Researcher: The target is a 4-oxalocrotonate tautomerase-like domain-containing protein from Betaproteobacteria.

Target sequence: MPILMLKIAPLQNPERYQALAAALTRLTADILGKRAEVTAVVIDDLPRARWWVGGGAVQGATALLEIGITAGTNTEAEKARFIDAAYRELQRQLAPDGGFELASYVTVRELPATDWGYGGRTQRARQLARSTA

Starting minibinder: PPPPRLTPAAVERVLDEAERQGRELAQDLDINYGFFIRRLREATAGGLTPAQQLRAVIEMLEQYDDPNAQQAARNLREKLRRLQ

Predicted structure:
Amino acid sequence: MPILMLKIAPLQNPERYQALAAALTRLTADILGKRAEVTAVVIDDLPRARWWVGGGAVQGATALLEIGITAGTNTEAEKARFIDAAYRELQRQLAPDGGFELASYVTVRELPATDWGYGGRTQRARQLARSTA
Amino acid sequence: PPPPRLTPAAVERVLDEAERQGRELAQDLDINYGFFIRRLREATAGGLTPAQQLRAVIEMLEQYDDPNAQQAARNLREKLRRLQ
Repeated sequence: MPILMLKIAPLQNPERYQALAAALTRLTADILGKRAEVTAVVIDDLPRARWWVGGGAVQGATALLEIGITAGTNTEAEKARFIDAAYRELQRQLAPDGGFELASYVTVRELPATDWGYGGRTQRARQLARSTA
Repeated sequence: PPPPRLTPAAVERVLDEAERQGRELAQDLDINYGFFIRRLREATAGGLTPAQQLRAVIEMLEQYDDPNAQQAARNLREKLRRLQ
């Protein structure tokens, strides 16, 4: 199901990682209709000094989120809603007092069903494996 | 007996079944089309006639490039045809 890869600055504490993973999993389920129990979130944080926008190191908080989904399983409108909601949630958690970097990116990566999967099976194989009902 | 007419009750039964089937299939699929059916029914409650609501669900499912959503849309189009 979806894989979310999150990079953030500045460095965070473990409670923040858990809160971000939970919130992003909820948004993925609620907006994109994906199964929460197989939604993976990988978090990597950086000091501000290693994050650059416009040639300068960022002064506030920032993020880069990439979500991988099967192509054709979400509409343009759903992807737009996810991009907006994910940006706002990252801003809410990382910069509640302001200063969240405008150049914080949310990317939707659409993958052909033949080209990715979990548990050692492609999403195409899962699409073709209909229920016995 | 003659086919059911396009009444609110007939549409509700058809959509309830489609929603349930979509949720059952979603346990292994990348897309939960039962979730999308429920969301659309809630968003259009009180604003659409039964026929409009069924047609909106069909059109929504047809937007997904997924064989199970496409099959659900075909099944609902057949049921709509029989209700008319």

Modeller: All structures and outcomes here come from comparing predicted interfaces, not from measurement.

Researcher: The first trial is A26L/Q27Y. Binder A26 grazes target M1 and R35, and the backbone of binder Q27 hydrogen-bonds to R35. What happens?

Modeller: The pair is predicted to be deleterious, so the starting design remains the parent. The variant has no reliable placement on the target. Two bulkier side chains may fit poorly on this first helix, but neither can be blamed alone.

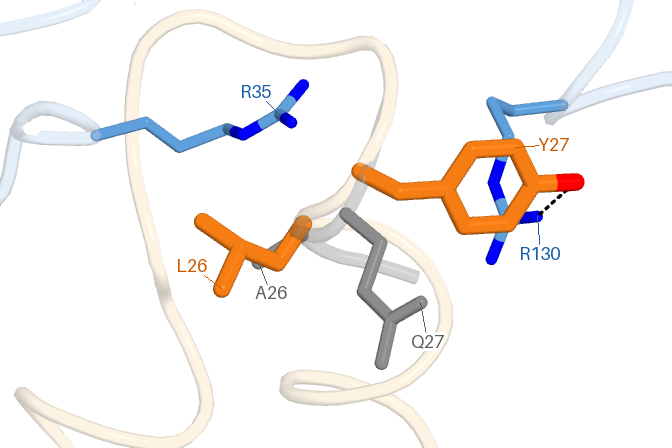
Binder A26L/Q27Y near target R35 and R130, with old side chains gray, new ones orange and target residues blue. The close-ups each come from a single predicted structure, whose polar contacts are dashed; the discussion ignores those that don't recur across predictions.

Researcher: What about D30G? This binder loop aspartate touches target M1, forms a salt bridge with K34, and hydrogen-bonds to K34, T70 and T73.

Modeller: The calculation disfavors it and leaves the binding mode uncertain. Glycine removes the carboxylate and adds flexibility, which probably undoes that polar network.

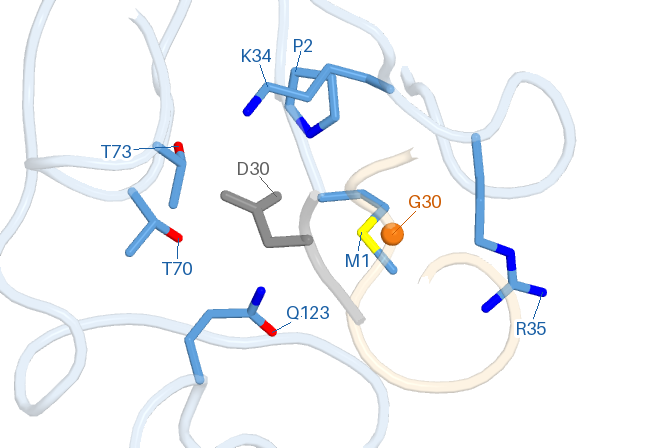
Binder D30G with target M1, K34, T70 and T73.

Researcher: D30L/I31Q replaces the same aspartate along with binder I31, which brushes target G33 and T73.

Modeller: This variant is predicted to bind more weakly, with no dependable contacts. Leucine is near aspartate in size but cannot make its side-chain hydrogen bonds. The added polarity at position 31 could also contribute.

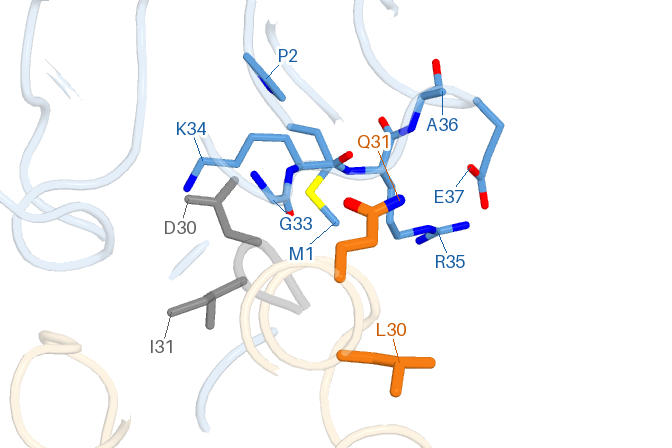
Binder D30L/I31Q, overlaid on the parent's pose, near target M1, G33 and K34.

Researcher: And R39Y? Binder R39, on the second helix, sits near another positive charge, target R81.

Modeller: It is disfavored, and its placement is unresolved. Removing a repulsion might be expected to help, so the parent's contacts do not explain this result.

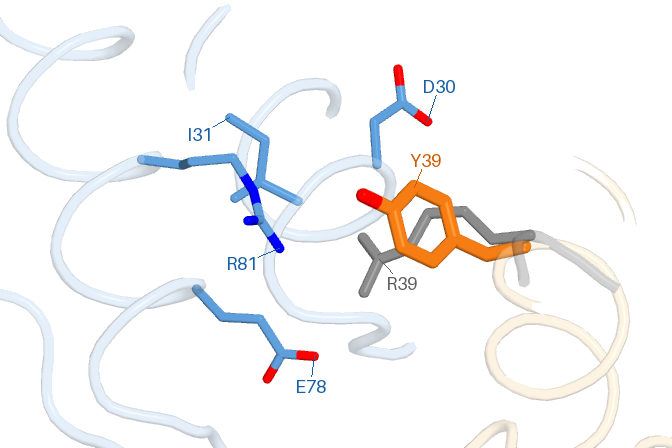
Binder R39Y, overlaid on the parent's pose, near target E78 and R81.

Researcher: In L25A/F36I, binder L25 has no consistent target contact, while F36 rests against target L32, G33 and E78.

Modeller: Together they are predicted to be deleterious, and no trustworthy pose emerges. Isoleucine may cover that patch less well than a flat ring, or alanine may loosen the binder's own packing.

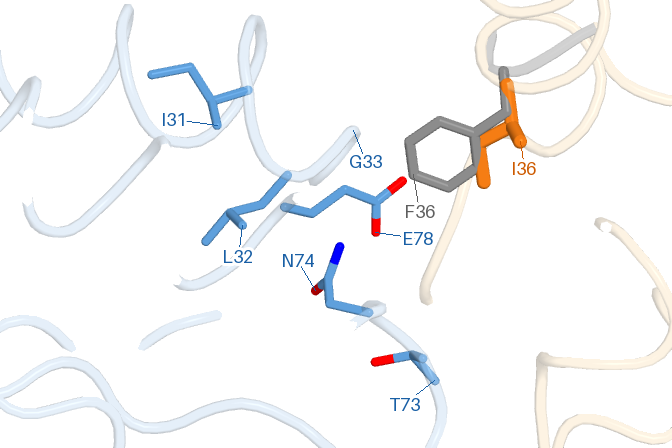
Binder F36I with target L32, G33 and E78.

Researcher: How does N32S/D66Y fare? Binder N32 shares a backbone hydrogen bond with target G33, and binder D66, in another loop, hydrogen-bonds to target Q127.

Modeller: It is predicted to bind far more tightly and becomes the parent. S32 keeps the backbone bond, while Y66 lies against target G72, T73 and Q127 and still hydrogen-bonds to Q127. The binder shifts: its Q27 moves from target R35 to R130, and its F35 from target D30 to I31 and L32. The ring plausibly adds useful surface, but the two mutations' effects cannot be separated.

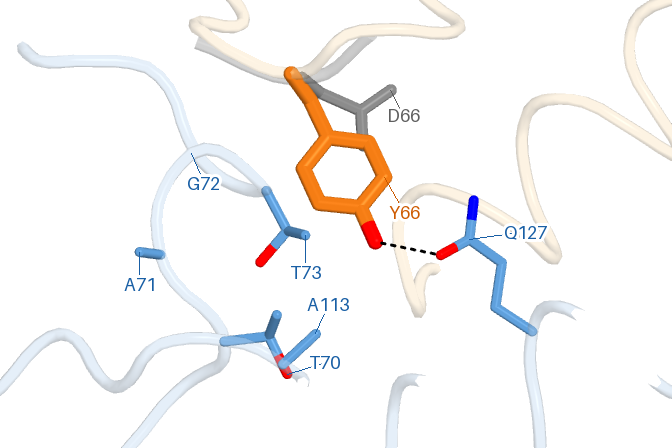
Binder D66Y near target G72, T73 and Q127, with the old binder overlaid on the new pose.

Researcher: Next is Q63T/Y64L. Binder Q63 touches target T75. Binder Y64 lies across target T73, N74, T75 and E78, hydrogen-bonding to E78.

Modeller: The calculation strongly disfavors the pair and cannot place it reliably. Leucine lacks both the ring and the hydroxyl, a likely cost, though Q63T may share the blame.

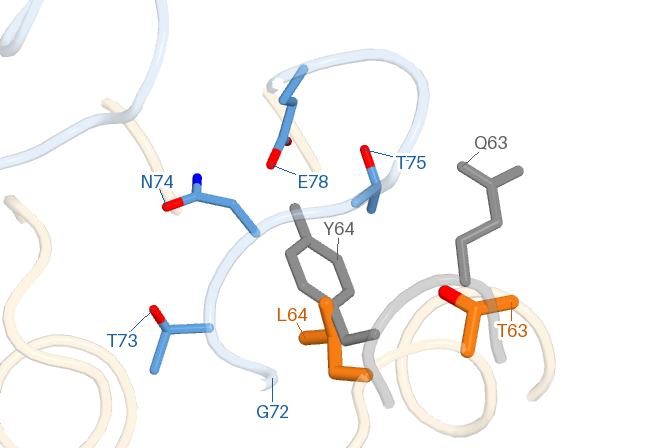
Binder Q63T/Y64L with target T73, N74, T75 and E78.

Researcher: Y64T/Y66S changes both binder tyrosines that cover the target's G72 to T75 loop.

Modeller: Much weaker binding is predicted, without a credible pose. Small hydroxyl-bearing side chains probably cannot match the rings' reach or packing area.

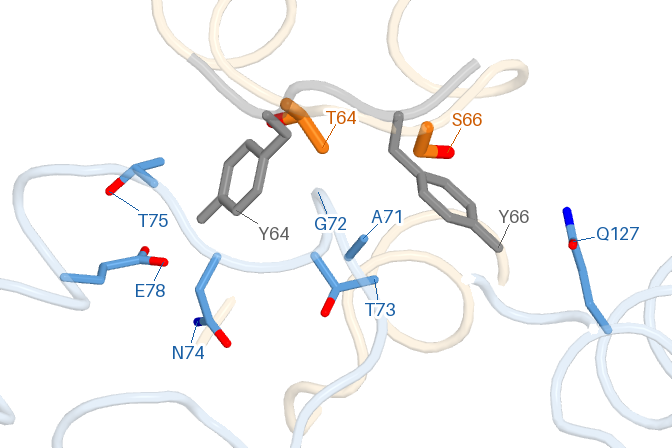
Binder Y64T/Y66S, overlaid on the parent's pose, near target G72, T73, E78 and Q127.

Researcher: What does Q27E do? Binder Q27 now leans on target R130 and hydrogen-bonds to it through the backbone.

Modeller: It is predicted to be beneficial and is carried forward. E27 retains both contacts, and neighboring binder D28 gains a salt bridge with R130. Extra negative charge likely suits this arginine.

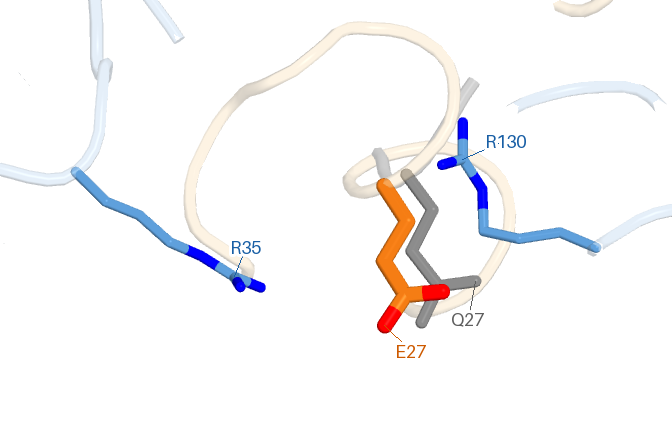
Binder Q27E with target R35 and R130.

Researcher: Consider E12R/D65A. Binder E12 makes no lasting target contact, and D65 bonds backbone to backbone with target G72.

Modeller: The calculation favors this pair, making it the new parent. R12 also stays off the interface, A65 keeps the bond, and binder Y66 adds its own backbone bond to G72. Shedding the charge at 65 may help the loop settle, although an indirect effect of R12 is possible.

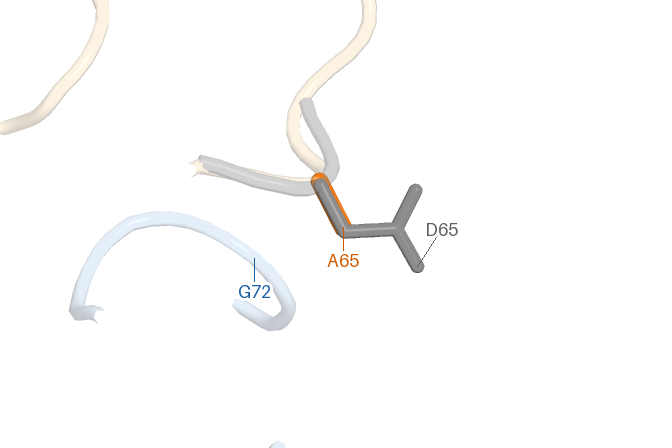
Binder D65A with target G72.

Researcher: And Y66V alone? In this parent, binder Y66 contacts target T70, G72 and T73, besides making that backbone bond.

Modeller: The mutation is predicted to be deleterious. V66 touches only G72 and loses the bond, while binder L29 loses contact with target T73. A new backbone bond from binder D28 to target Q127 apparently does not compensate. Valine seems too short to cover this patch, and its branching may constrain the loop.

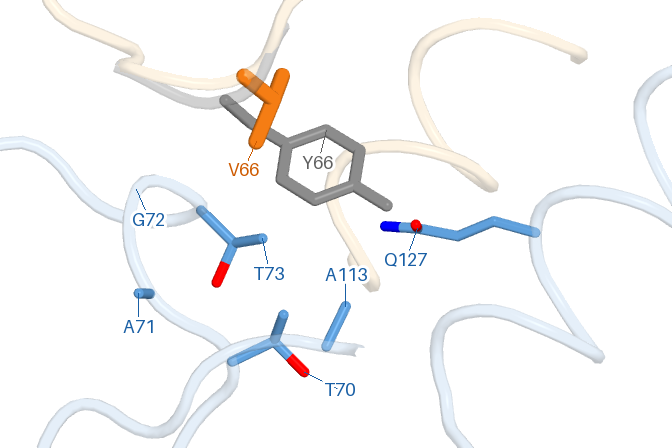
Binder Y66V with target T70, G72, T73 and Q127.

Researcher: D30E/Y66D changes that same tyrosine and binder D30, which now hydrogen-bonds to the backbone of target M1.

Modeller: The combination is predicted to be neutral, so the parent stays. E30 reaches target M1, T70 and Q123, hydrogen-bonding to T70 and Q123. D66 loses the ring's packing but keeps the G72 backbone bond. The longer acid may offset the lost ring, or that bond may matter more than the ring does.

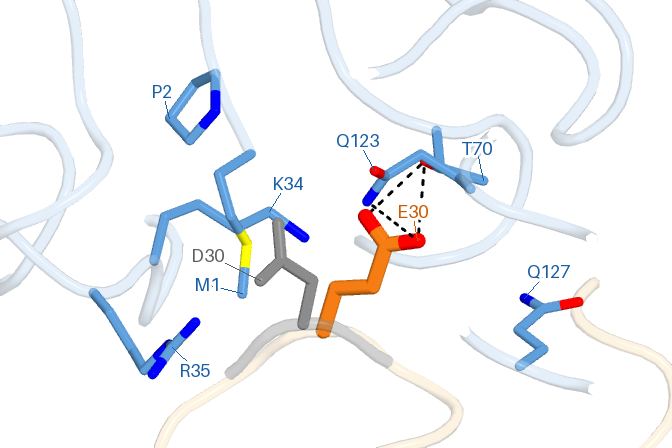
Binder D30E with target M1, T70 and Q123.

Researcher: What about D30T/F35N? Binder D30 has that bond to target M1, and binder F35 sits against target I31, L32, G33 and E78.

Modeller: It is strongly disfavored, with no clear binding mode. Asparagine probably suits the hydrophobic patch poorly, and losing the acid at 30 may add to the cost.

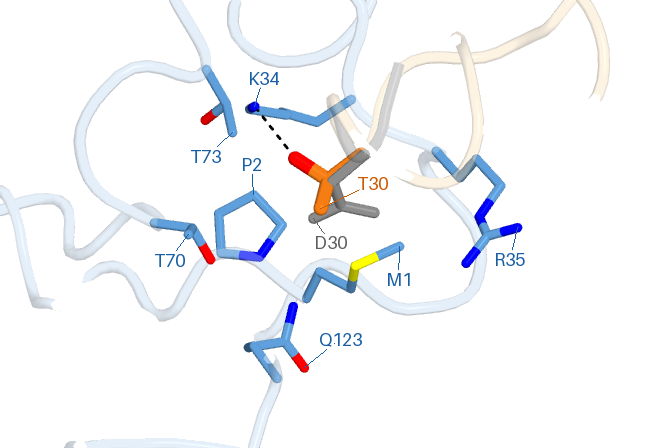
Binder D30T with target M1, K34, T70 and T73.

Researcher: V14I alters a residue in the binder's first helix with no regular target contact.

Modeller: Predicted binding is essentially unchanged, and the parent is kept. I14 does not engage the target either, and the helix presumably tolerates the extra carbon.

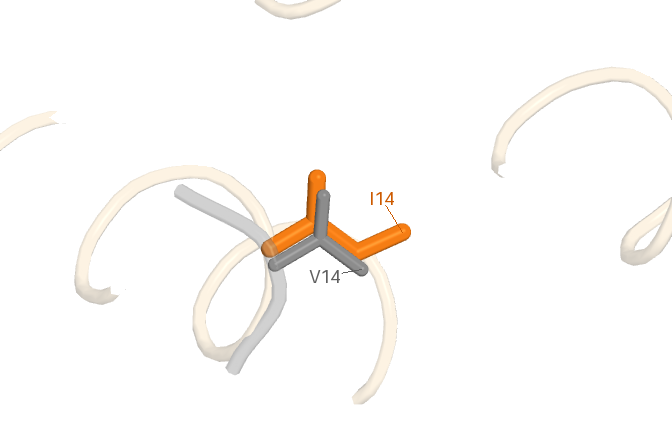
Binder V14I, with no target residue close enough to draw.

Researcher: How about I31E, where binder I31 now rests on target G33?

Modeller: That is predicted to be highly deleterious, leaving the pose uncertain. A carboxylate pressed against glycine would likely give up water without gaining a charged partner.

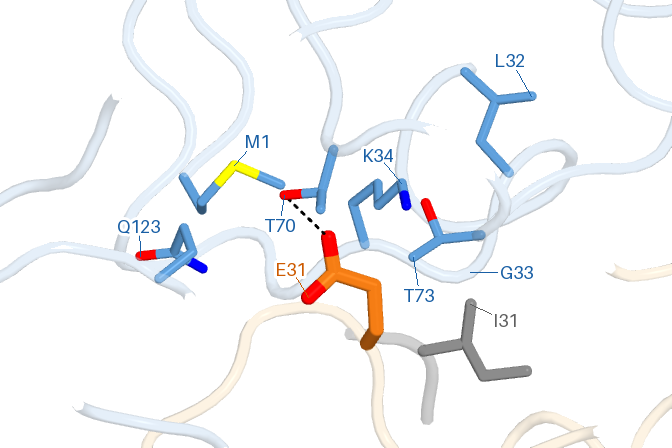
Binder I31E with target L32, G33, K34 and T73.

Researcher: And F35L, at the binder ring contacting target I31, L32, G33 and E78?

Modeller: It is predicted to bind much more weakly. L35 reaches only target L32 and G33. Binder D30 trades its hydrogen bond to target M1 for simple contact, and binder Y66 loses target T70. Hydrophobicity alone seems insufficient: the ring's breadth may help seat the whole interface.

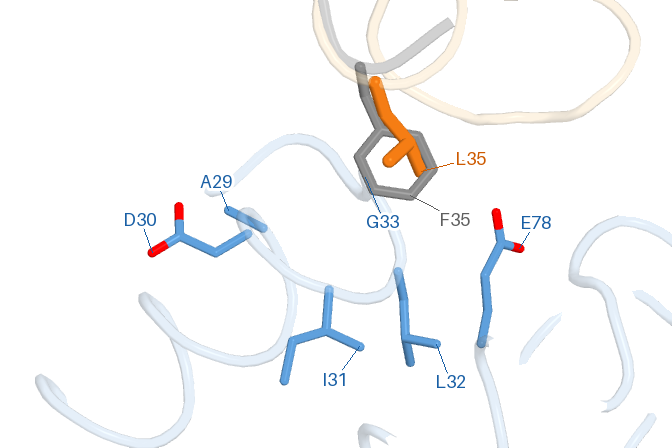
Binder F35L with target I31, L32, G33 and E78.

Researcher: Which design is best overall?

Modeller: The one carrying E12R/Q27E/N32S/D65A/D66Y. Its interface is modelled confidently, and it is predicted to bind far more tightly than the start.

Final sequence: PPPPRLTPAAVRRVLDEAERQGRELAEDLDISYGFFIRRLREATAGGLTPAQQLRAVIEMLEQYAYPNAQQAARNLREKLRRLQ

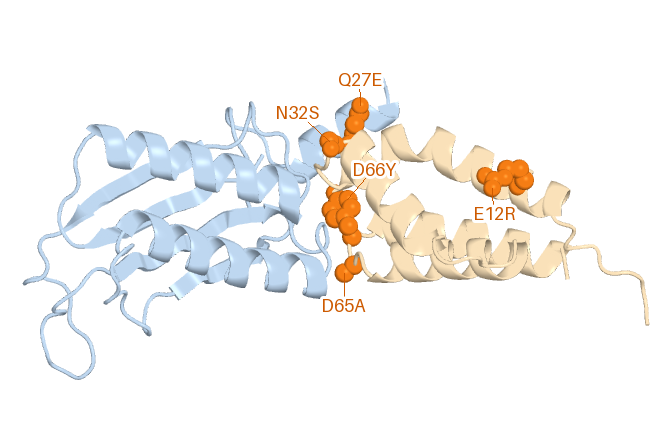
The final complex, with the target pale blue, the binder pale orange and side chains that differ from the start as orange spheres.

Researcher: What does this target want from a binder?

Modeller: The predictions favor aromatic rings over two patches. Binder F35 covers target I31 to G33, while binder Y64 and Y66 cover the target's T70 to T75 stretch, with Y64 also bonding to target E78. Single mutations support F35 and Y66, although aspartate at 66 is tolerated alongside D30E. The evidence for binder Y64 and F36 comes only from pairs.

Binder positions 32 and 65 hydrogen-bond through their backbones to target G33 and G72, and small side chains there appear in favored pairs. The calculation also prefers an acid at binder 27 facing target R130, an acid at binder 30, and isoleucine over glutamate at binder 31. Binder R39, which ends in a salt bridge with target E78, is preferred to tyrosine. The changes to avoid, by these predictions, are shrinking the rings, removing the acid at 30 and placing negative charge at 31.